# A nanobody against a putative pterin-4-alpha-carbinolamine dehydratase

The target is a putative bacterial pterin-4-alpha-carbinolamine dehydratase.

Target sequence: MTTADELRARHCTPQTQALPEARVAALLALLDGWQREGKAIVRTFSFPYYAATLGFVNRIAPMIHEQDHHPELTVTYNRCTVRYWTHSVDGGQGGLSENDFICAARIDALYREAL

Starting nanobody, numbered sequentially along the chain: QVQLQESGGGLVQPGGSLRLSCAASGRIDSRYDMSWFRQAPGKEREFVATANWDDGDGFYADSVQGRFTVSRDNAKNTVYLQMNSLKPEDTAVYYCAIHDRKSFTFKPLYWGQGTQVTVSS

Predicted structure:
Amino acid sequence: MTTADELRARHCTPQTQALPEARVAALLALLDGWQREGKAIVRTFSFPYYAATLGFVNRIAPMIHEQDHHPELTVTYNRCTVRYWTHSVDGGQGGLSENDFICAARIDALYREAL
Amino acid sequence: QVQLQESGGGLVQPGGSLRLSCAASGRIDSRYDMSWFRQAPGKEREFVATANWDDGDGFYADSVQGRFTVSRDNAKNTVYLQMNSLKPEDTAVYYCAIHDRKSFTFKPLYWGQGTQVTVSS
């Protein structure tokens, strides 16, 4: 049975098929605070002030770069919304792959370590 | 050295209200924000609200937006948290914290001792 620690330890790889819905549900259950939004998963992280919000973006950037799997980031004064999906699956129609959950788990850990 | 003292915690029924206060000893100037965090049993400590030094605008975590109101009295070096429509998931130790608003780190400079809030029938 996959745990959040095991998921976080995996590395992103090229993906061609979207995960089945049962697999999506199982992986989401390993995470706290992430929600399904259409073909994506989303979490909003909140901060006490703008520099801390930007500091979080700077903290996650090396992981995003190393995994070569990029989210959409929306940054406001005190919030950073991270939206992950995989555009290349299902012939380019997009959807969720294991990469989305690997990176979500890694970002959660980086957030916890920052506090 | 700055010391933070929270007060106002207690036991309240769901739907009820509590008001927390946190007073800082020592000198607090305009570069420091005062904020609230909480830690529920078995969970990580999480951000709740911060009061902006300049105009007193509050910034809130999604989970409390619309239910909690933060304010501060800069002359008294005190921040308040008015908690309305309380739910069992709001049960936690609530901590006051001070941040250097210019710092890119998330970690506060100072923590208070915490005050227990319990929402239960």

All structures and binding outcomes here are computed predictions, and none has been tested by experiment.

## CDR2, CDR3 and the target's loops

Round 1 pairs the binder mutations Asn52His in CDR2 and Ser103Arg in CDR3, and predicted affinity rises. Asn52 had no stable contact, whereas His52 hydrogen-bonds to the backbone of target Pro48 and both bonds to and rests against target Tyr77. Arg103 keeps serine's main-chain bond to target Tyr49. The new contacts suggest that histidine, a ring with polar nitrogens, drives the gain, though neither mutation is tested alone. Both enter the running best.

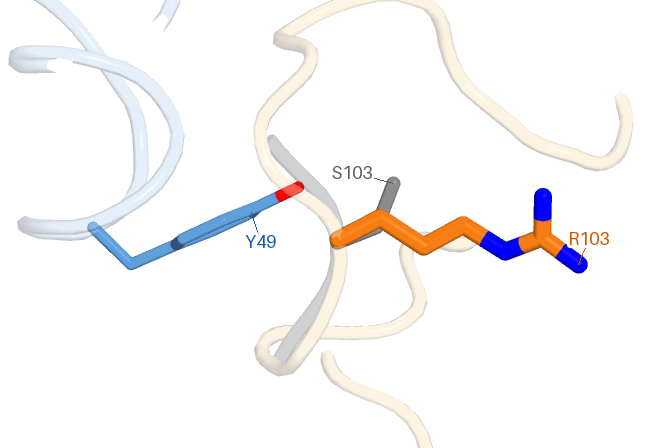
Ser103Arg beside target Tyr49, with the old side chain in gray, the new one in orange and the target in blue. Throughout, dashed lines are the polar contacts of just the one model drawn; only those that persist from model to model count as bonds in the text.

Round 2 makes Phe59Val in CDR2, leaving predicted binding essentially unchanged. Valine lies against target Tyr77 and Asn78 as phenylalanine did, so a ring seems unnecessary here. The hydrogen bonds from binder His52 to target Pro48 and from binder Arg103 to target Tyr49 lapse at no evident cost. The running best stays as it is.

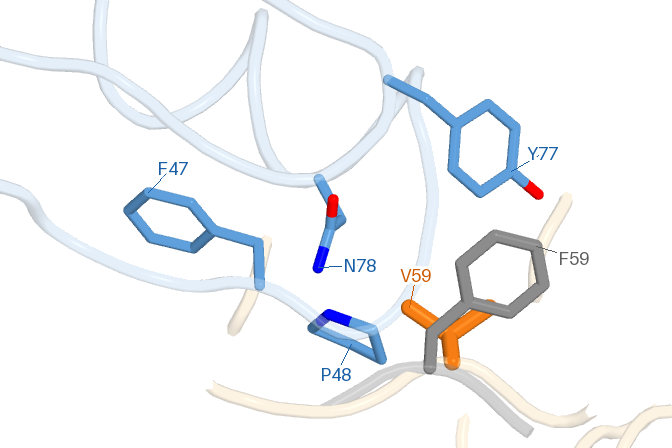
Phe59Val with target Phe47, Pro48, Tyr77 and Asn78.

With Thr50Met in CDR2 and Arg101Leu in CDR3, predicted affinity falls sharply in round 3. Threonine touched target Pro48, and the longer methionine also reaches target Tyr49, which leucine contacts as arginine did. The binder shifts its position, and its framework loses the salt bridge from Lys43 to target Asp32 and the contact from Glu44 to target Arg112. Extra bulk at position 50 may displace it, but the two mutations cannot be separated.

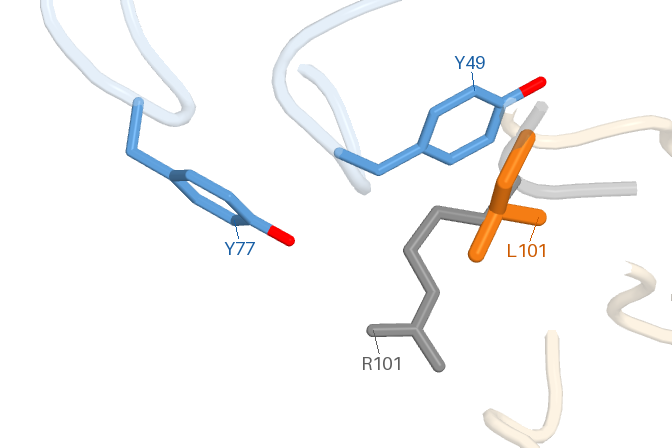
Arg101Leu with target Tyr49 and Tyr77.

Round 4 combines His52Trp with Phe106Ile in CDR3, and the design is less likely to bind, by the model. Tryptophan only grazes target Tyr77 and makes neither of histidine's hydrogen bonds. Binder Phe106 sat among target Phe47, Phe56, Tyr111, Ala114 and Leu115, a largely hydrophobic pocket. The smaller isoleucine picks up target Pro48 but no longer reaches Phe56. Either loss could account for the decline.

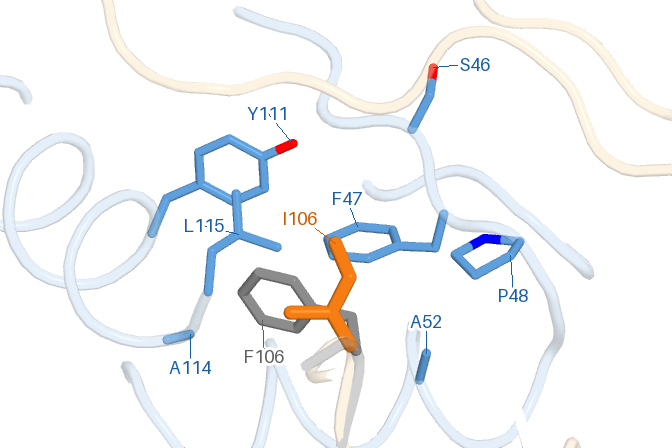
Phe106Ile with target Phe47, Pro48, Tyr111, Ala114 and Leu115.

Phe59Leu and the CDR3 mutation Lys107Phe reduce predicted binding in round 5. Leucine preserves the contacts with target Tyr77 and Asn78, and phenylalanine settles against target Ala114, which lysine scarcely reached. Binder His52, however, lets go of target Pro48 and Tyr77.

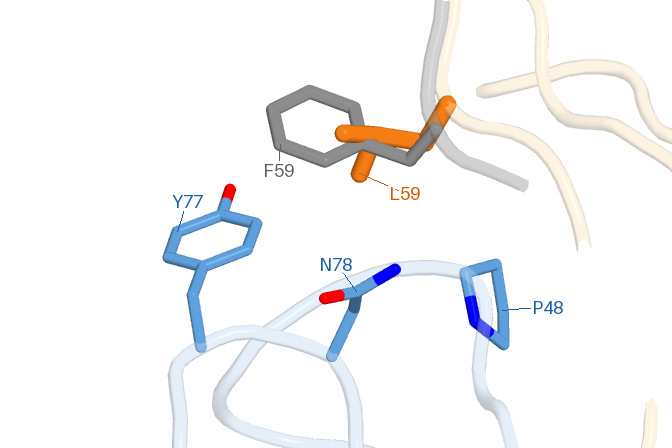
Phe59Leu with target Pro48, Tyr77 and Asn78.

Round 6 tries Phe59Leu with Arg101Phe and Phe104Tyr, both in CDR3, and predicted affinity holds about level. Each new side chain keeps its predecessor's target partners: Tyr77 and Asn78 for position 59, Tyr49 for 101, and Ala51 and Leu54 for 104. Binder His52 again disengages, while binder Thr50 gains a bond to the backbone of target Pro48. Losing the histidine contacts is therefore not always costly, and Lys107Phe becomes the likelier cause of the previous decline. The round 1 design remains the running best.

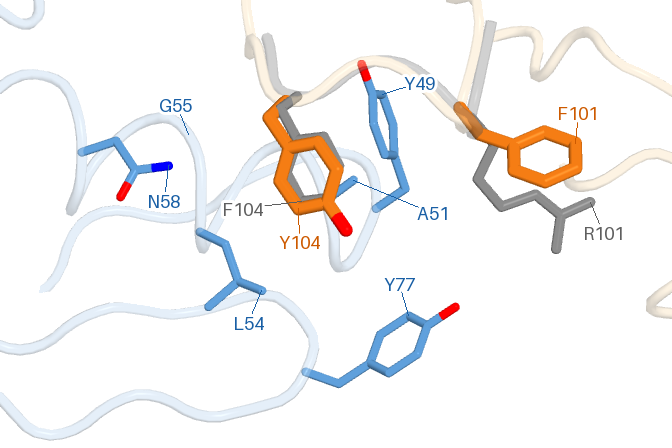
Phe104Tyr and Arg101Phe with target Tyr49, Ala51, Leu54 and Tyr77.

In round 7, His52Leu with Asp100Tyr in CDR3 lowers predicted affinity. Leucine cannot form side-chain hydrogen bonds and finds no lasting contact where histidine held target Pro48 and Tyr77. Binder Tyr100 retains aspartate's main-chain bond to target Tyr49, but binder Arg103 loses its own. The cause could lie in either loop.

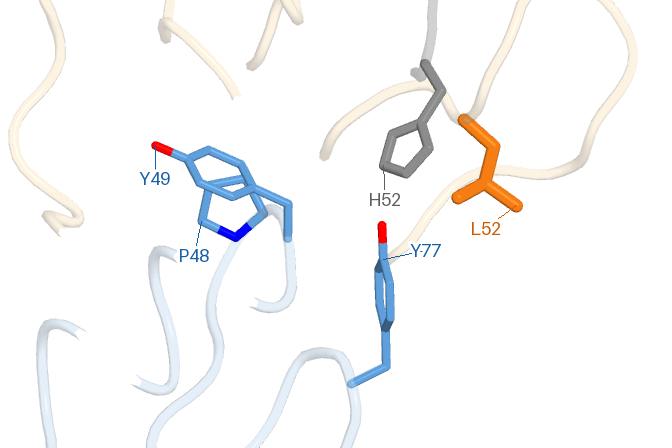
His52Leu with target Pro48, Tyr49 and Tyr77.

## CDR3 against the target's helices

Round 8 brings together Ile28Thr in CDR1, Phe59Val and Phe106Trp, and predicted binding is improved. Position 28 has no stable contact before or after, and valine again covers target Tyr77 and Asn78. Tryptophan keeps all of phenylalanine's partners and adds target Pro48 and Arg59. The bond to the Pro48 backbone passes from binder His52 to Thr50. Since Phe59Val alone was neutral, fuller packing by the larger ring is the most plausible explanation, although it is not isolated. All three mutations join the running best.

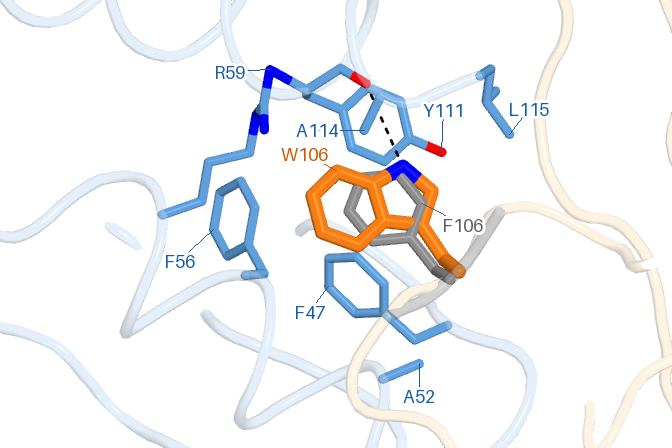
Phe106Trp with target Phe47, Phe56, Arg59, Tyr111, Ala114 and Leu115.

Pro108Phe, in CDR3, makes the design much less likely to bind, by the model, in round 9. Proline only brushed target Leu115, while phenylalanine presses on target Pro48. Binder His99 loses its contact with that residue, and binder Asp100 loses its main-chain bond to target Tyr49. Proline's rigid ring may help shape the loop, and a bulky replacement may crowd its neighbors.

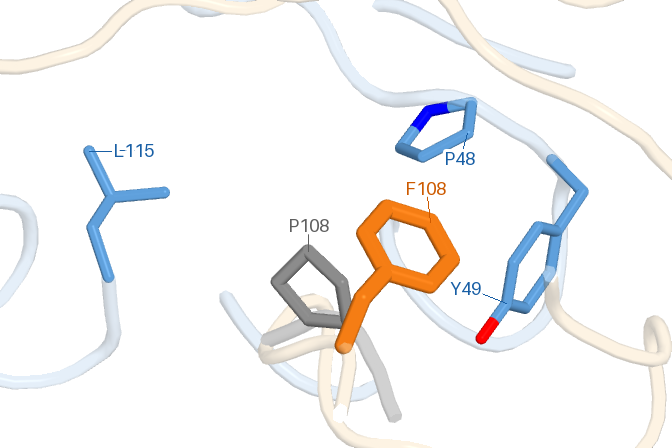
Pro108Phe with target Pro48, Tyr49 and Leu115.

## The aromatic side chains of CDR2 and CDR3

Round 10 tests His52Tyr, with no real change in predicted affinity. Histidine's hydrogen bond to target Tyr77 gives way to one from tyrosine to the backbone of target Pro48. The position seems to suit a polar ring that can bond to either partner, something neither tryptophan nor leucine achieved. His52 is retained.

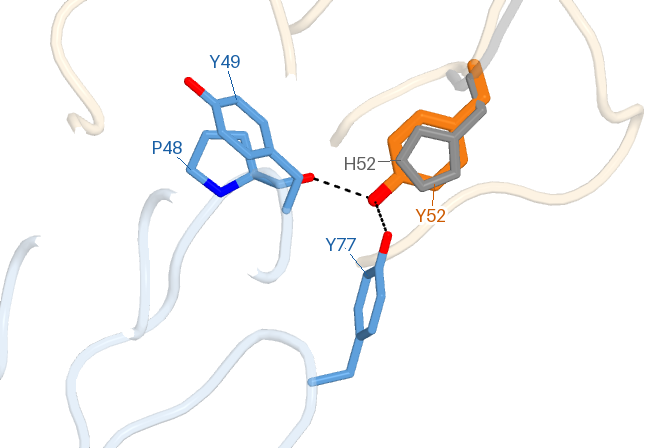
His52Tyr with target Pro48, Tyr49 and Tyr77.

Phe104Tyr on its own leaves predicted binding unchanged in round 11. The ring still lies on target Ala51 and Leu54, and its added hydroxyl finds no bonding partner. Binder Trp106 slips away from target Arg59 without apparent penalty. Either ring seems able to cover this helical patch, and Phe104 stays.

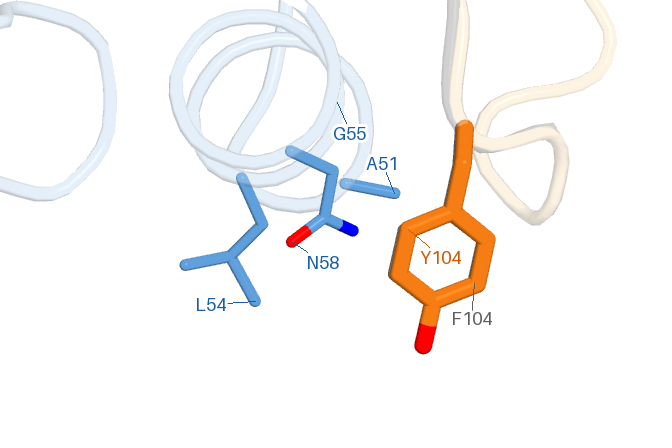
Phe104Tyr with target Ala51, Leu54, Gly55 and Asn58.

## CDR3 at target Tyr49 and the C-terminal end

After Lys107Arg in round 12, the design is about as likely to bind, by the model. Lysine hardly met target Ala114 and Leu115, whereas arginine donates a hydrogen bond to the Ala114 backbone. Such a bond may merely replace one to water, and the mutation is not kept.

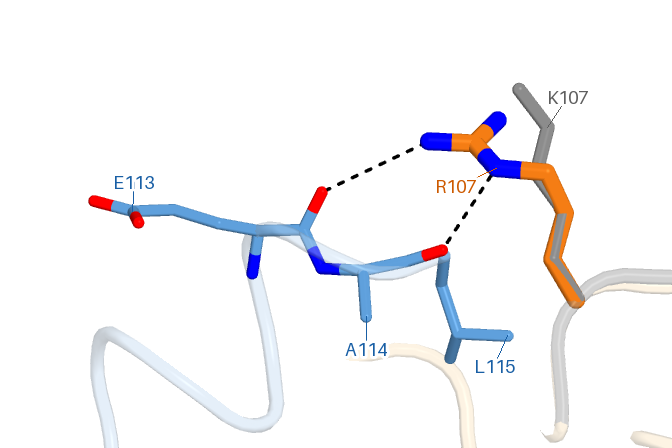
Lys107Arg with target Glu113, Ala114 and Leu115.

Round 13 introduces Thr50Ser, Arg103Asp and Thr105Ser, and predicted affinity falls. Ser50 still touches target Pro48 but lacks threonine's bond to its backbone. Binder positions 103 and 105 keep their main-chain bonds to target Tyr49, while binder Trp106 trades target Arg59 for Ala52. The lost bond, the missing threonine methyl groups or the reversed charge could each contribute.

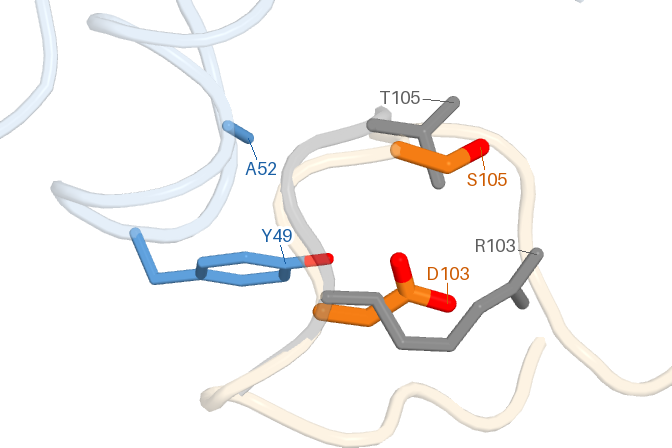
Arg103Asp and Thr105Ser with target Tyr49 and Ala52.

Predicted binding is improved by Lys107Glu in round 14. Glutamate rests against target Ala114, where lysine made only glancing contact. Binder Trp106 exchanges target Pro48 for Gly55 and binder Lys43 packs against target Asp32, while binder Gln65 loses its bond to target Arg79. Touching Ala114 cannot be the whole reason, because phenylalanine did so too, and the contacts leave the gain largely unexplained. Glu107 enters the running best.

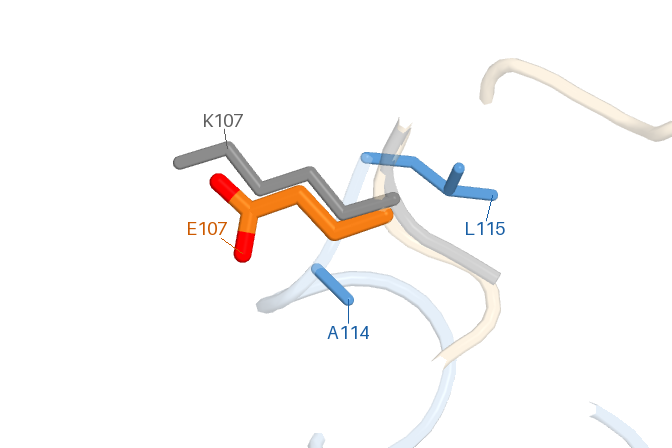
Lys107Glu with target Ala114 and Leu115.

## The tip of CDR3

Round 15 makes Thr105Asp, and predicted affinity drops steeply. The main-chain bond to target Tyr49 survives, so the contacts do not explain the loss. A carboxylate may be costly to strip of water so close to the target, or threonine's branched side chain may support the loop's shape.

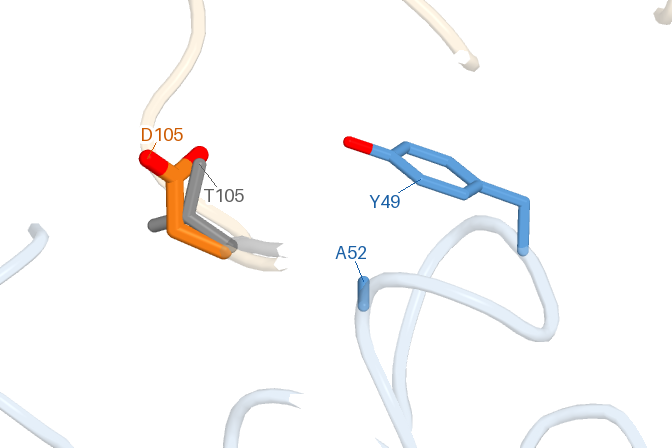
Thr105Asp with target Tyr49 and Ala52.

With Phe104Ile in round 16, predicted binding is greatly reduced. Isoleucine keeps target Ala51 but falls short of Leu54. Binder Thr50 also loses its bond to target Pro48, and binder Arg101 its contact with target Tyr49. Given that tyrosine was tolerated, the site appears to need the reach and flat face of a ring as well as hydrophobicity.

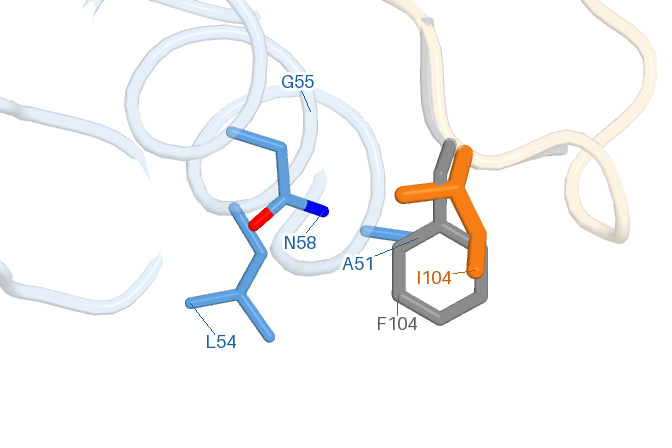
Phe104Ile with target Ala51, Leu54, Gly55 and Asn58.

Round 17 combines Arg101Trp, Arg103His and Phe104His, giving a design far less likely to bind, by the model. The original residues engaged target Tyr49, Ala51 and Leu54, but the variant cannot be placed reliably, so its contacts are unknown. A smaller, more polar ring at binder position 104 may suit the hydrophobic patch poorly, though no single mutation can be blamed.

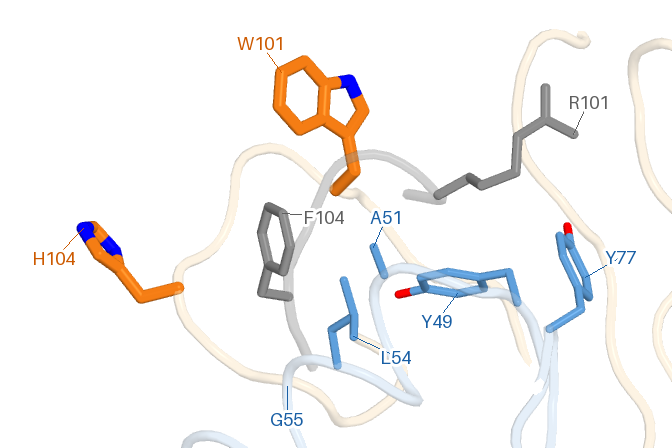
Arg101Trp and Phe104His laid onto the running best's pose, with target Tyr49, Ala51, Leu54 and Tyr77.

## What the target asks of a binder

The best design overall comes from round 14 and carries Ile28Thr, Asn52His, Phe59Val, Ser103Arg, Phe106Trp and Lys107Glu. It is predicted to bind far better than the starting nanobody, with a confidently modelled interface.

Final sequence: QVQLQESGGGLVQPGGSLRLSCAASGRTDSRYDMSWFRQAPGKEREFVATAHWDDGDGVYADSVQGRFTVSRDNAKNTVYLQMNSLKPEDTAVYYCAIHDRKRFTWEPLYWGQGTQVTVSS

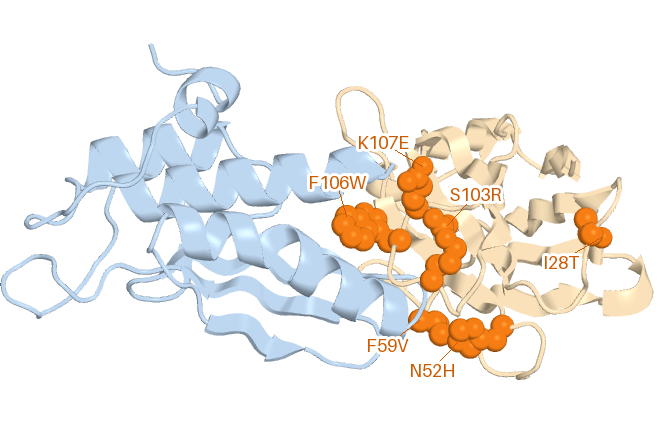
The whole final complex, with the target in pale blue, the binder in pale orange and side chains that differ from the start as orange spheres.

The predictions favor two aromatic anchors in CDR3. Binder position 104 takes phenylalanine or tyrosine against target Ala51 and Leu54. At 106, the best design has a tryptophan that fills the pocket around target Phe47, Phe56 and Tyr111 and bonds to the Tyr111 backbone. Binder residues 100, 103 and 105 hold target Tyr49 through their main chain, with Thr105 and Pro108 worth preserving and glutamate preferred at 107.

In CDR2, the model favors keeping Thr50 beside target Pro48 and a polar ring, histidine or tyrosine, at 52, while valine suffices at 59. The framework completes the modelled interface, with binder Phe47 against target Ser46 to Pro48 and salt bridges from binder Lys43, Glu44 and Asp62 to target Asp32, Arg112 and Arg79, respectively.

The clearest changes to avoid are Phe104Ile, Thr105Asp and Pro108Phe, each of which sharply lowers predicted affinity on its own. Methionine or serine at 50, tryptophan or leucine at 52, isoleucine at 106 and phenylalanine at 107 are also suspect, though they were seen only alongside other mutations.